# Side-chain replacements in a nanobody designed against a Clan AA aspartic protease

Target, a Clan AA aspartic protease from Sphingomonadales (possibly one domain of it): MKRAIVILSALVTSTGCEQLPGGANRTVEYRPTESGTVDHALCLLGFTAVPMREVSTGHHLAEATINGQTASFVIDTGANVSVIDNAYAERFGLEPSADVLSRLGARSIAGAGKAQQASIDTFVIGPVTIRQETIVSADLGQMLSALGQATNSDVAGIIGQDVLTEHRAVIDVSRSMLHLIAEDTDPAPVPAVQCSAESNV

Starting nanobody: QVQLVESGGGLVQPGGSLRLSCAASGSILMFNVLGWYRQAPGEQRESVASMRFGAPPEYADSVKGRFTISRDNAKNTVALQMNSLKPEDTAVYYCHAFLRLLFHRNDYWGQGTQVTVSS

Modelled complex:
């Protein structure tokens, strides 16, 4: 195989490491029935597994559906709250929260380009319903556009600590897997049959 | 794009009180740190009070027990209640916000509001 890696010296020099093709193409194998794995242990405690993609920048993306519209979101433990890029707010059908509307007196906030709170109707990550009634929207276009180009996908926002803590997230970075609990309660054992080889059915 | 606007500064007698307010142009829930700094003539800007998201406030030793930082997430404001003011508190007070999001780390500053404690 040719040393094409050296020709992408800008990419290689940015990390300083040998760059293998397709960092975003790593296969994720969910093993909920295999004893001694994190997948098995978390499945037995009632966690639901949601696949992530690791992209060439080292970020992890997960799909989320908001008001029936699906897009990719960066999982960011450094973010206080989840944020939707203002460019996607209309596509998701987001409405300014009643509190924001009463304080501003404005009919439309979507064009302001400022960080705002918006009401959401439904919010789902994998099969997990997220218990959030509002979300922040803000101008993230320049932060996210490079990431979207690198992944050839719609990156609509960021999932932050509000969602991650509410759903007791466990992030398996090496396997690109996000584990969530639907209820805001301590994990509890589930019947082992739920963690069979047919867990994806 | 974040704008911070301070208000509430002015002239006050020693022992008096002032309440500073800082209005943000958007949701303050995004900021990892909100705080107040001050700068007296000929001195470096120093931290007065800070509030990390989800953590208790922190104060400079010179103001502990006299100043209280608070936030109002619904109004997107940060306040500094200043009691028992001393001539040494005379300075320009700046609202500060720190944002860490993805690979961006930004500090945002207001233009400042003058506080003068006349002896």
């Amino acid at each position: 195989m040719k040393r094409a890696i050296v020709i992408l010296s800008a990419l290689v020099t940015s990390t300083g490491c040998e760059q293998l093709p397709g960092g975003a193409n790593r296969t994720v194998e969910y093993r909920p029935t295999e004893s001694g794995t994190v997948d098995h242990a978390l499945c037995l405690l009632g966690f639901t597994a949601v696949p992530m993609r690791e992209v060439s920048t080292g970020h992890h993306l997960a799909e989320a559906t908001i008001n029936g519209q699906t897009a990719s979101f960066v999982i960011d433990t450094g973010a206080n709250v989840s944020v939707i890029d203002n460019a996607y707010a209309e596509r998701f059908g987001l409405e300014p929260s009643a509190d924001v509307l009463s304080r501003l007196g404005a009919r439309s906030i979507a064009g302001a380009g400022k960080a705002q709170q918006a009401s959401i109707d439904t919010f789902v990550i994998g099969p997990v319903t997220i218990r959030q009634e509002t979300i922040v929207s803000a101008d993230l276009g320049q932060m996210l556009s490079a990431l979207g180009q690198a992944t050839n996908s719609d990156v609509a926002g960021i999932i932050g600590q509000d969602v991650l803590t509410e759903h007791r997230a466990v992030i398996d970075v090496s396997r690109s897997m996000l584990h969530l609990i639907a209820e805001d309660t301590d994990p509890a054992p589930v019947p082992a049959v739920q963690c069979s080889a047919e867990s994806n059915v | 794009q974040v704008q911070l606007v301070e208000s509430g500064g002015g002239l006050v007698q020693p022992g008096g009180s002032l309440r500073l307010s800082c209005a943000a142009s958007g949701s303050i829930l995004m900021f990892n740190v909100l705080g107040w700094y001050r700068q007296a003539p000929g001195e470096q800007r120093e931290s007065v009070a800070s509030m990390r998201f989800g953590a208790p406030p922190e104060y400079a030793d010179s103001v502990k027990g006299r100043f209280t930082i608070s936030r109002d997430n619904a109004k997107n404001t940060v306040a500094l209640q200043m009691n028992s003011l001393k001539p040494e508190d005379t300075a320009v007070y700046y609202c500060h916000a720190f944002l860490r999001l993805l690979f961006h780390r930004n500090d945002y500053w207001g233009q400042g509001t003058q506080v003068t404690v006349s002896s």

The site combines a target loop, D76 to V81, with hydrophobic surfaces around target V136 and M143. In the binder's CDR1, residues L29 to N32 hydrogen-bond to target N80, while M30 rests on target V83, V136 and A138. CDR2 places F53 against target N80, and CDR3 reaches target H59, D76 and M143, among others.

All structures are models, and each gain, loss or retention of binding is computed rather than measured. Numbering is sequential along each chain, not by an antibody scheme, and residues belong to the binder unless marked as the target's.

## CDR3, CDR1 and the target's D76–V81 loop

The combined V33I, L102A and F103D replacements are predicted to enhance affinity over the starting design. A102 gives up the leucine's contacts with target V74, M143 and I158 but keeps the hydrogen bond to target D76, which uses the binder's backbone. D103 only grazes target H59, where the phenylalanine rested, and position 33 has no lasting contact in either form. Hydrophobic bulk at 102 and 103 thus seems dispensable, although no replacement can be credited alone. This variant becomes the current lead.

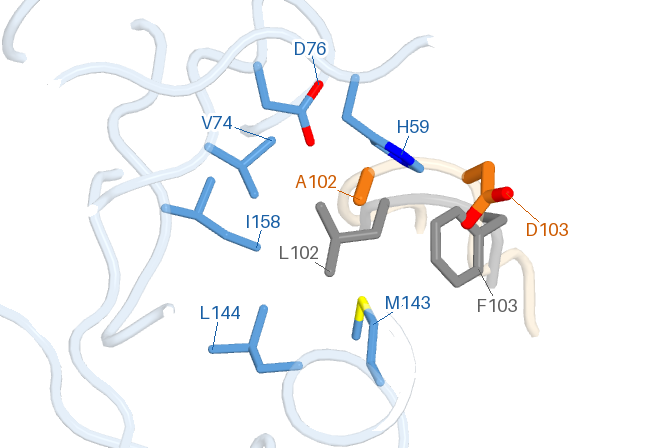
L102A and F103D near target H59, V74, D76, M143 and I158, with old side chains gray, new ones orange and target residues blue. Each close-up shows one of several predicted models, with close polar atoms joined by dashes; some don't hold up in repeat predictions, and the text doesn't count them.

Applied to the current lead, M30T strongly disfavors predicted binding and is discarded. The methionine spans target V83, V136 and A138, whereas the variant cannot be placed reliably. Threonine is probably too short and polar to cover this hydrophobic strand surface.

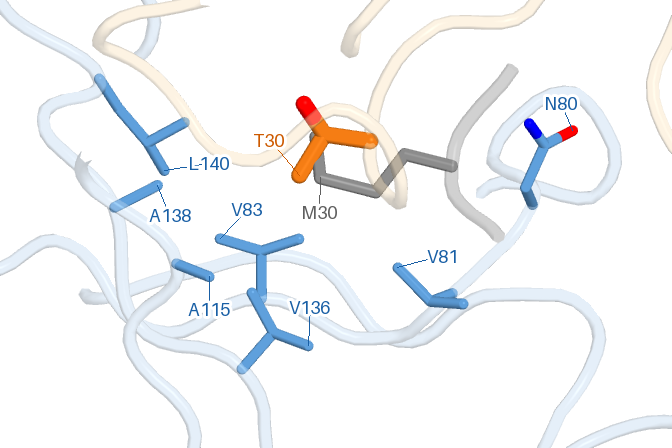
M30T with target V83, V136 and A138.

Together, G26Y, F53D and D103L appear to impair modelled binding severely, and none is kept. In the current lead, G26 makes no stable contact, F53 lies against target N80 and D103 skims target H59. The variant has no dependable pose, so crowding by the tyrosine, a charge in place of the ring at 53 and the change at 103 all remain possible causes.

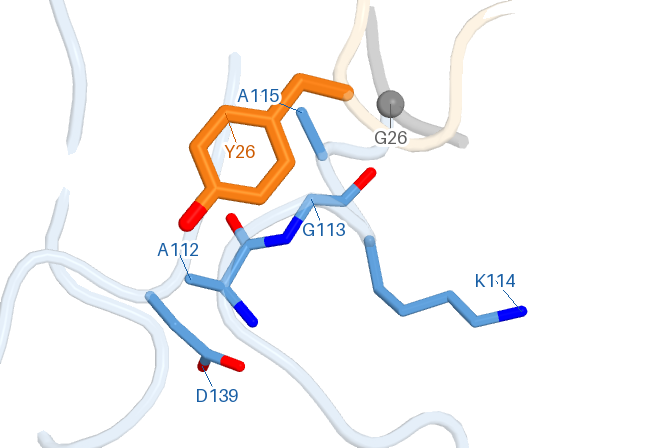
G26Y, superimposed on the earlier design's pose, near target G113, K114 and A115.

Introducing N32M gives a steep decline in predicted binding, leaving the current lead unchanged. N32 hydrogen-bonds to target N80 and the backbone of target G78, and with methionine no clear binding mode emerges. A thioether cannot reproduce the amide's hydrogen bonding, which plausibly explains the loss.

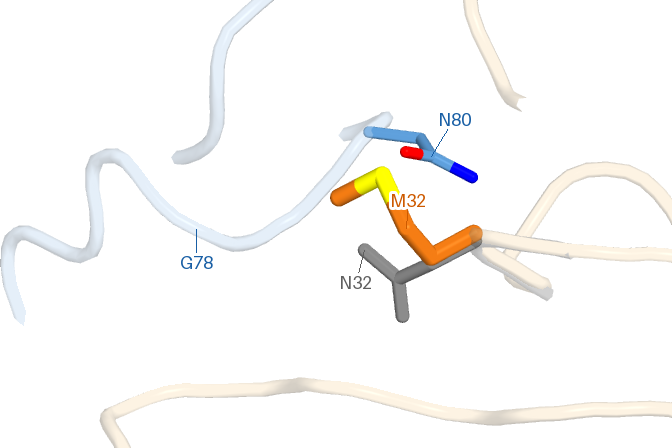
N32M, overlaid on the earlier design's pose, beside target G78 and N80.

By the model's reckoning, the variant with R100S, L101D and D103Q is a far weaker binder than the current lead, and it is dropped. Its placement is uncertain. Beforehand, R100 brushes target D76 and G78, D103 brushes target H59, and L101 nestles among target A79, M143 and I158. Putting a carboxylate in that nonpolar setting is a likely cost, though it is not tested separately.

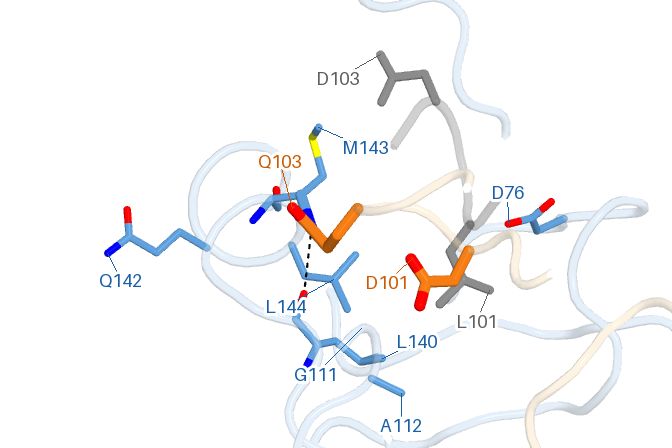
L101D and D103Q with target D76, L140, M143 and L144.

## CDR2 and the CDR3 contact with target M143

The G54R replacement enhances predicted affinity and joins the current lead. Glycine has no persistent contact, whereas arginine just reaches target Q161 and T165, polar partners suited to its long, charged side chain. Elsewhere, D103 gains a hydrogen bond to the backbone of target L147, and L101 leaves target M143. Since the arginine's own contacts are light, the benefit may be partly indirect.

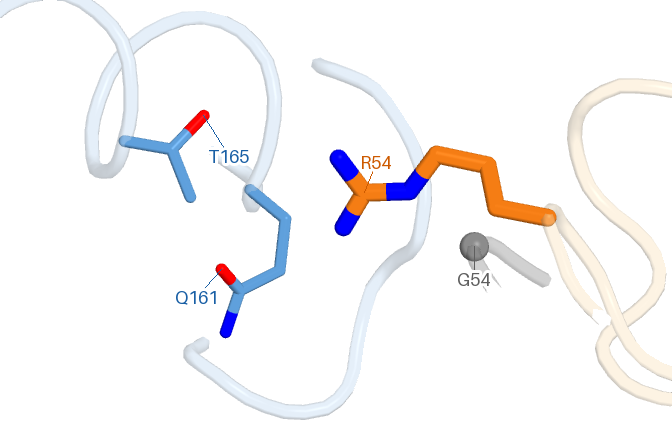
G54R with target Q161 and T165.

In the current lead, H104F disfavors computed binding and is not adopted. Either ring sits against target M143. S25 gains contact with target A112, and D103 trades its hydrogen bond to the target L147 backbone for one to target H59. Phenylalanine is a reasonable partner for methionine, so the cost may lie in these surrounding adjustments.

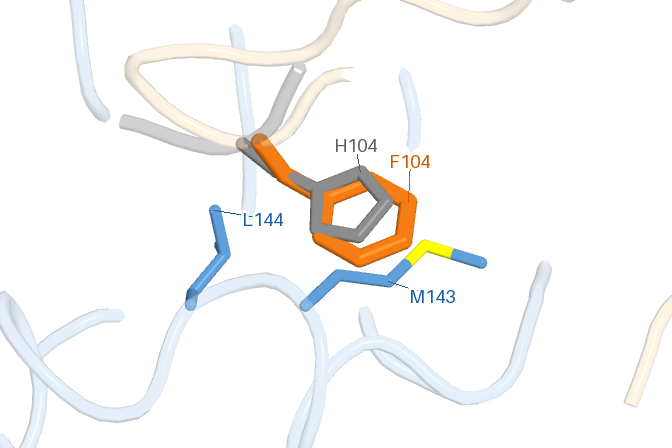
H104F beside target M143 and L144.

## CDR1 along target N80 and V136

S27N appears to have essentially no effect on modelled binding, so the current lead keeps serine. Asparagine preserves the contact with target V136 and extends to target A115. Either small polar residue seems to fit, and the added contact brings no evident advantage.

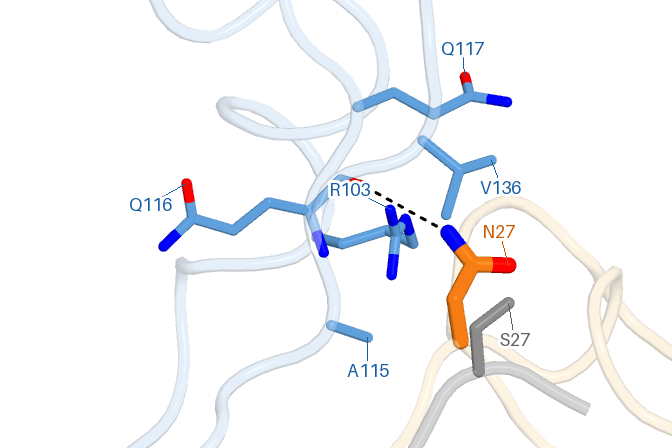
S27N with target A115, Q116 and V136.

Introducing L29Y produces a large drop in predicted binding, and leucine stays. L29 leans on target V81 while its backbone hydrogen-bonds to target N80, but the variant has no well-defined pose. The larger, rigid ring may not fit without displacing that backbone.

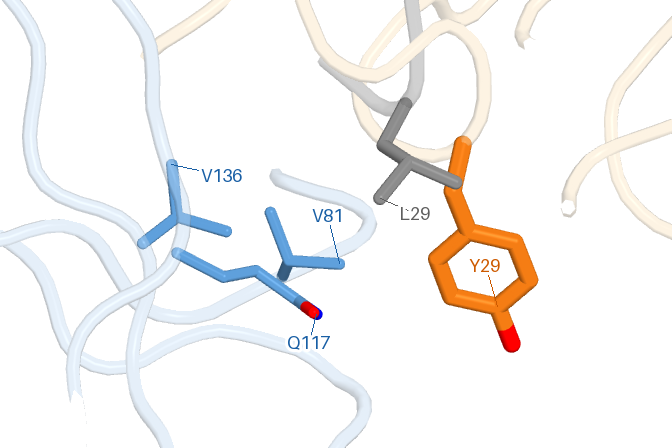
L29Y near target V81, Q117 and V136.

The model rates the variant with F31L, N32L and D103L a much weaker binder than the current lead, which stands. No reliable complex is obtained. The replaced residues supply the F31 backbone bond to target N80, the N32 bonds to target G78 and N80, and the D103 contacts with target H59, L144 and L147. Leucine side chains cannot form hydrogen bonds, which points to 32 or 103 without excluding 31.

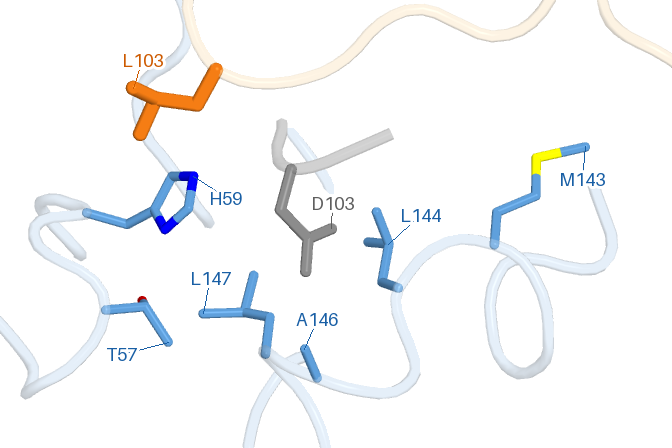
D103L, superimposed on the earlier design's pose, near target H59, L144 and L147.

The N32L replacement alone sharply reduces predicted affinity and is rejected. Leucine merely grazes target N80, and the hydrogen bonds to target G78 and N80 disappear. L99 also loses target M143, and D103 its bond to target L147. Because leucine is close to asparagine in size, this result and N32M suggest that the polar amide is what matters. N32L could by itself account for the preceding variant's decline.

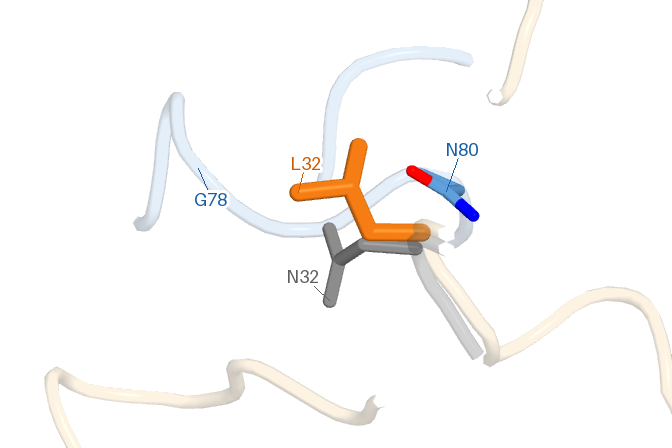
N32L with target G78 and N80.

Applied together to the current lead, G26L, L29R and L99S heavily disfavor modelled binding and are set aside. Originally G26 lightly meets target A115, L29 engages target N80 and V81, and L99 covers target M143. The variant cannot be positioned with confidence. Charged or polar groups at the hydrophobic contacts may be responsible, as may bulk at 26.

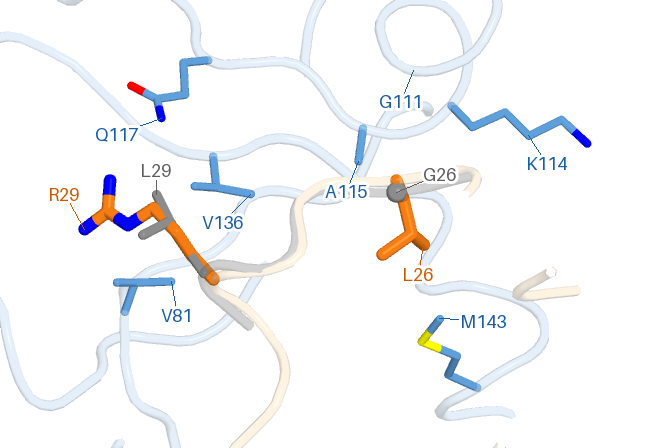
L29R and G26L, overlaid on the earlier design's pose, near target V81, A115 and V136.

The combination of M30V, N32Q and H104L appears to impair computed binding greatly and is not retained. V30 only skims target V83 and V136 and their neighbors, consistent with M30T in suggesting that short, branched residues lack reach. Q32 keeps the bond to target G78 but not to target N80, while L104 still meets target M143. The pose shifts, with L101 regaining target M143 and D103 losing its bond to target L147, so individual effects cannot be separated.

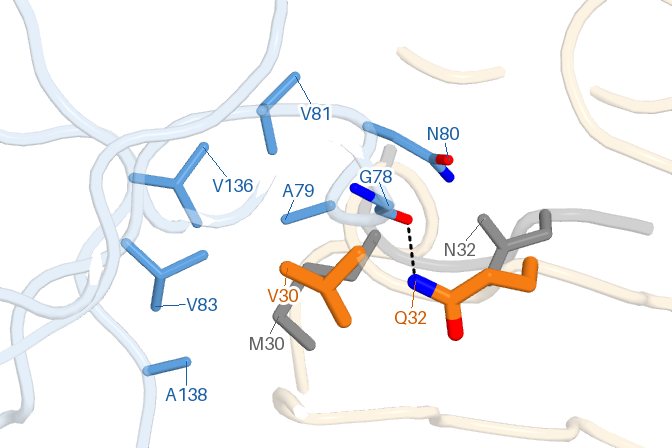
M30V and N32Q with target G78, N80, V83 and V136.

Introducing L29A, R54S and L99A brings a large decline in predicted binding, and the current lead is unchanged. The variant's pose is unresolved. The alanines remove most of the side chains that meet target V81 and M143, and serine probably cannot reach target Q161 and T165 as arginine does. Lost hydrophobic contact is a plausible cause, though none of the replacements is isolated.

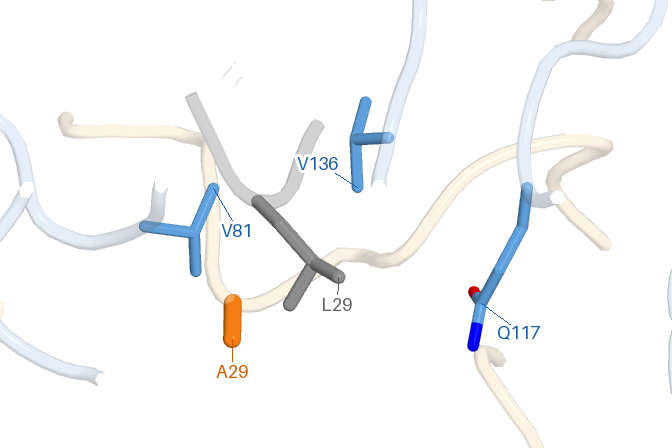
L29A near target V81, Q117 and V136.

## CDR3 and the start of CDR1

According to the model, the R100W variant binds far more weakly than the current lead, so arginine remains. R100 lightly contacts target G78 and A79, and tryptophan does likewise while also brushing target D76. L101 gains target M143, and the D103 hydrogen bond moves from target L147 to target H59. These modest changes do not explain so large an effect, though removing a positive charge near target D76 may contribute.

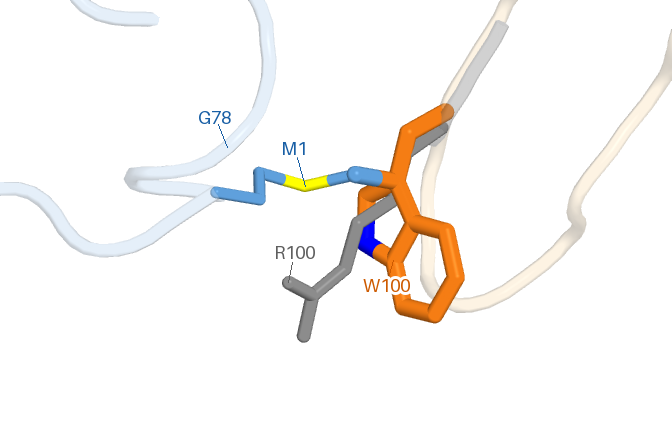
R100W with target M1 and G78.

The G26N, S27N and H104F replacements together enhance predicted affinity and are carried into the current lead. Where G26 grazed target A115, N26 grazes target G113, Q116 and A138. N27 keeps target V136 and adds a backbone-to-backbone hydrogen bond with target G113, while F104 stays on target M143. In the framework, A23 now meets target I109 and A110, and the S25 backbone bonds to target Q116. This broader interface may outweigh the accompanying loss of the D103 bond to target L147. Since S27N alone is neutral and H104F alone unfavorable, the gain presumably depends on G26N, by itself or in combination.

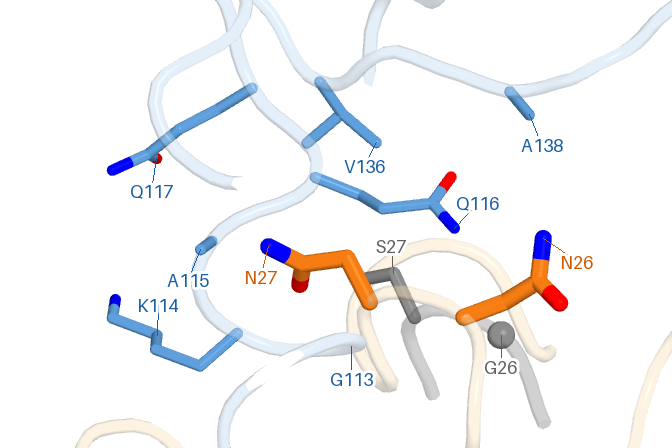
S27N and G26N with target G113, Q116, V136 and A138.

Applied to this new lead, F104L disfavors predicted binding, and phenylalanine is retained. Both side chains lie against target M143, so the contacts do not explain the difference.

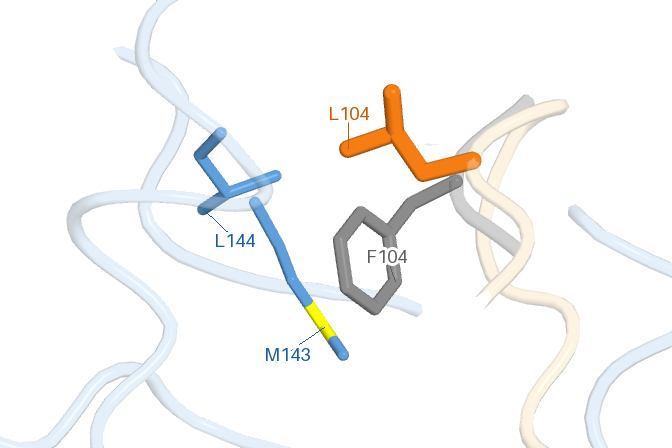
F104L beside target M143 and L144.

## The complete interface

The best design carries G26N, S27N, V33I, G54R, L102A, F103D and H104F. It is predicted to bind far better than the starting nanobody, with a confidently modelled interface.

Final nanobody: QVQLVESGGGLVQPGGSLRLSCAASNNILMFNILGWYRQAPGEQRESVASMRFRAPPEYADSVKGRFTISRDNAKNTVALQMNSLKPEDTAVYYCHAFLRLADFRNDYWGQGTQVTVSS

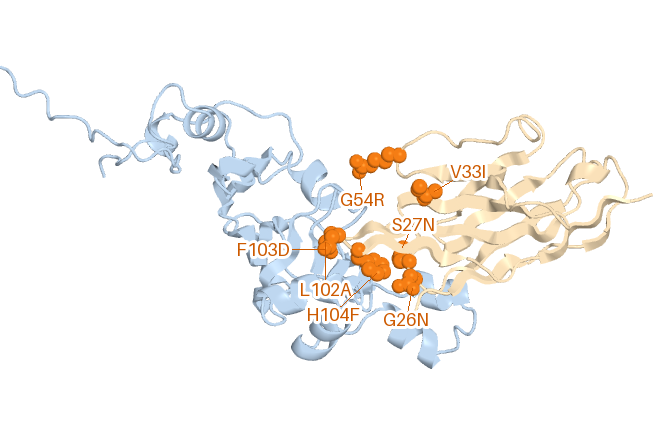
The final complex, with the target pale blue, the binder pale orange and side chains that differ from the start as orange spheres.

The predictions favor a binder anchored by CDR1 around target N80. They call for leucine at 29 against target V81, a long hydrophobic methionine at 30 across target V83, V136 and A138, and asparagine at 32 bonding to target G78 and N80. Backbone hydrogen bonds from 29 and 31 and the F53 ring complete this anchor. Asparagines at 26 and 27 accompany a wider footprint, in which framework V5, A23 and N76 meet the target's I109–K114 helix.

In CDR3, the favored arrangement has arginine at 100, which forms a salt bridge with target D76 in the final model, and hydrophobic L99 and F104 on target M143. Phenylalanine is preferred to leucine at 104 in that setting, although it is no improvement on histidine when introduced alone. Alanine suffices at 102, where the backbone makes the hydrogen bond, and aspartate is accommodated at 103.

The predictions argue most directly against tyrosine at 29, threonine at 30, nonpolar residues at 32 and tryptophan at 100. With less certainty, because the evidence comes from combined replacements, they also discourage replacing L29, F53, L99 or L101 with small or charged residues.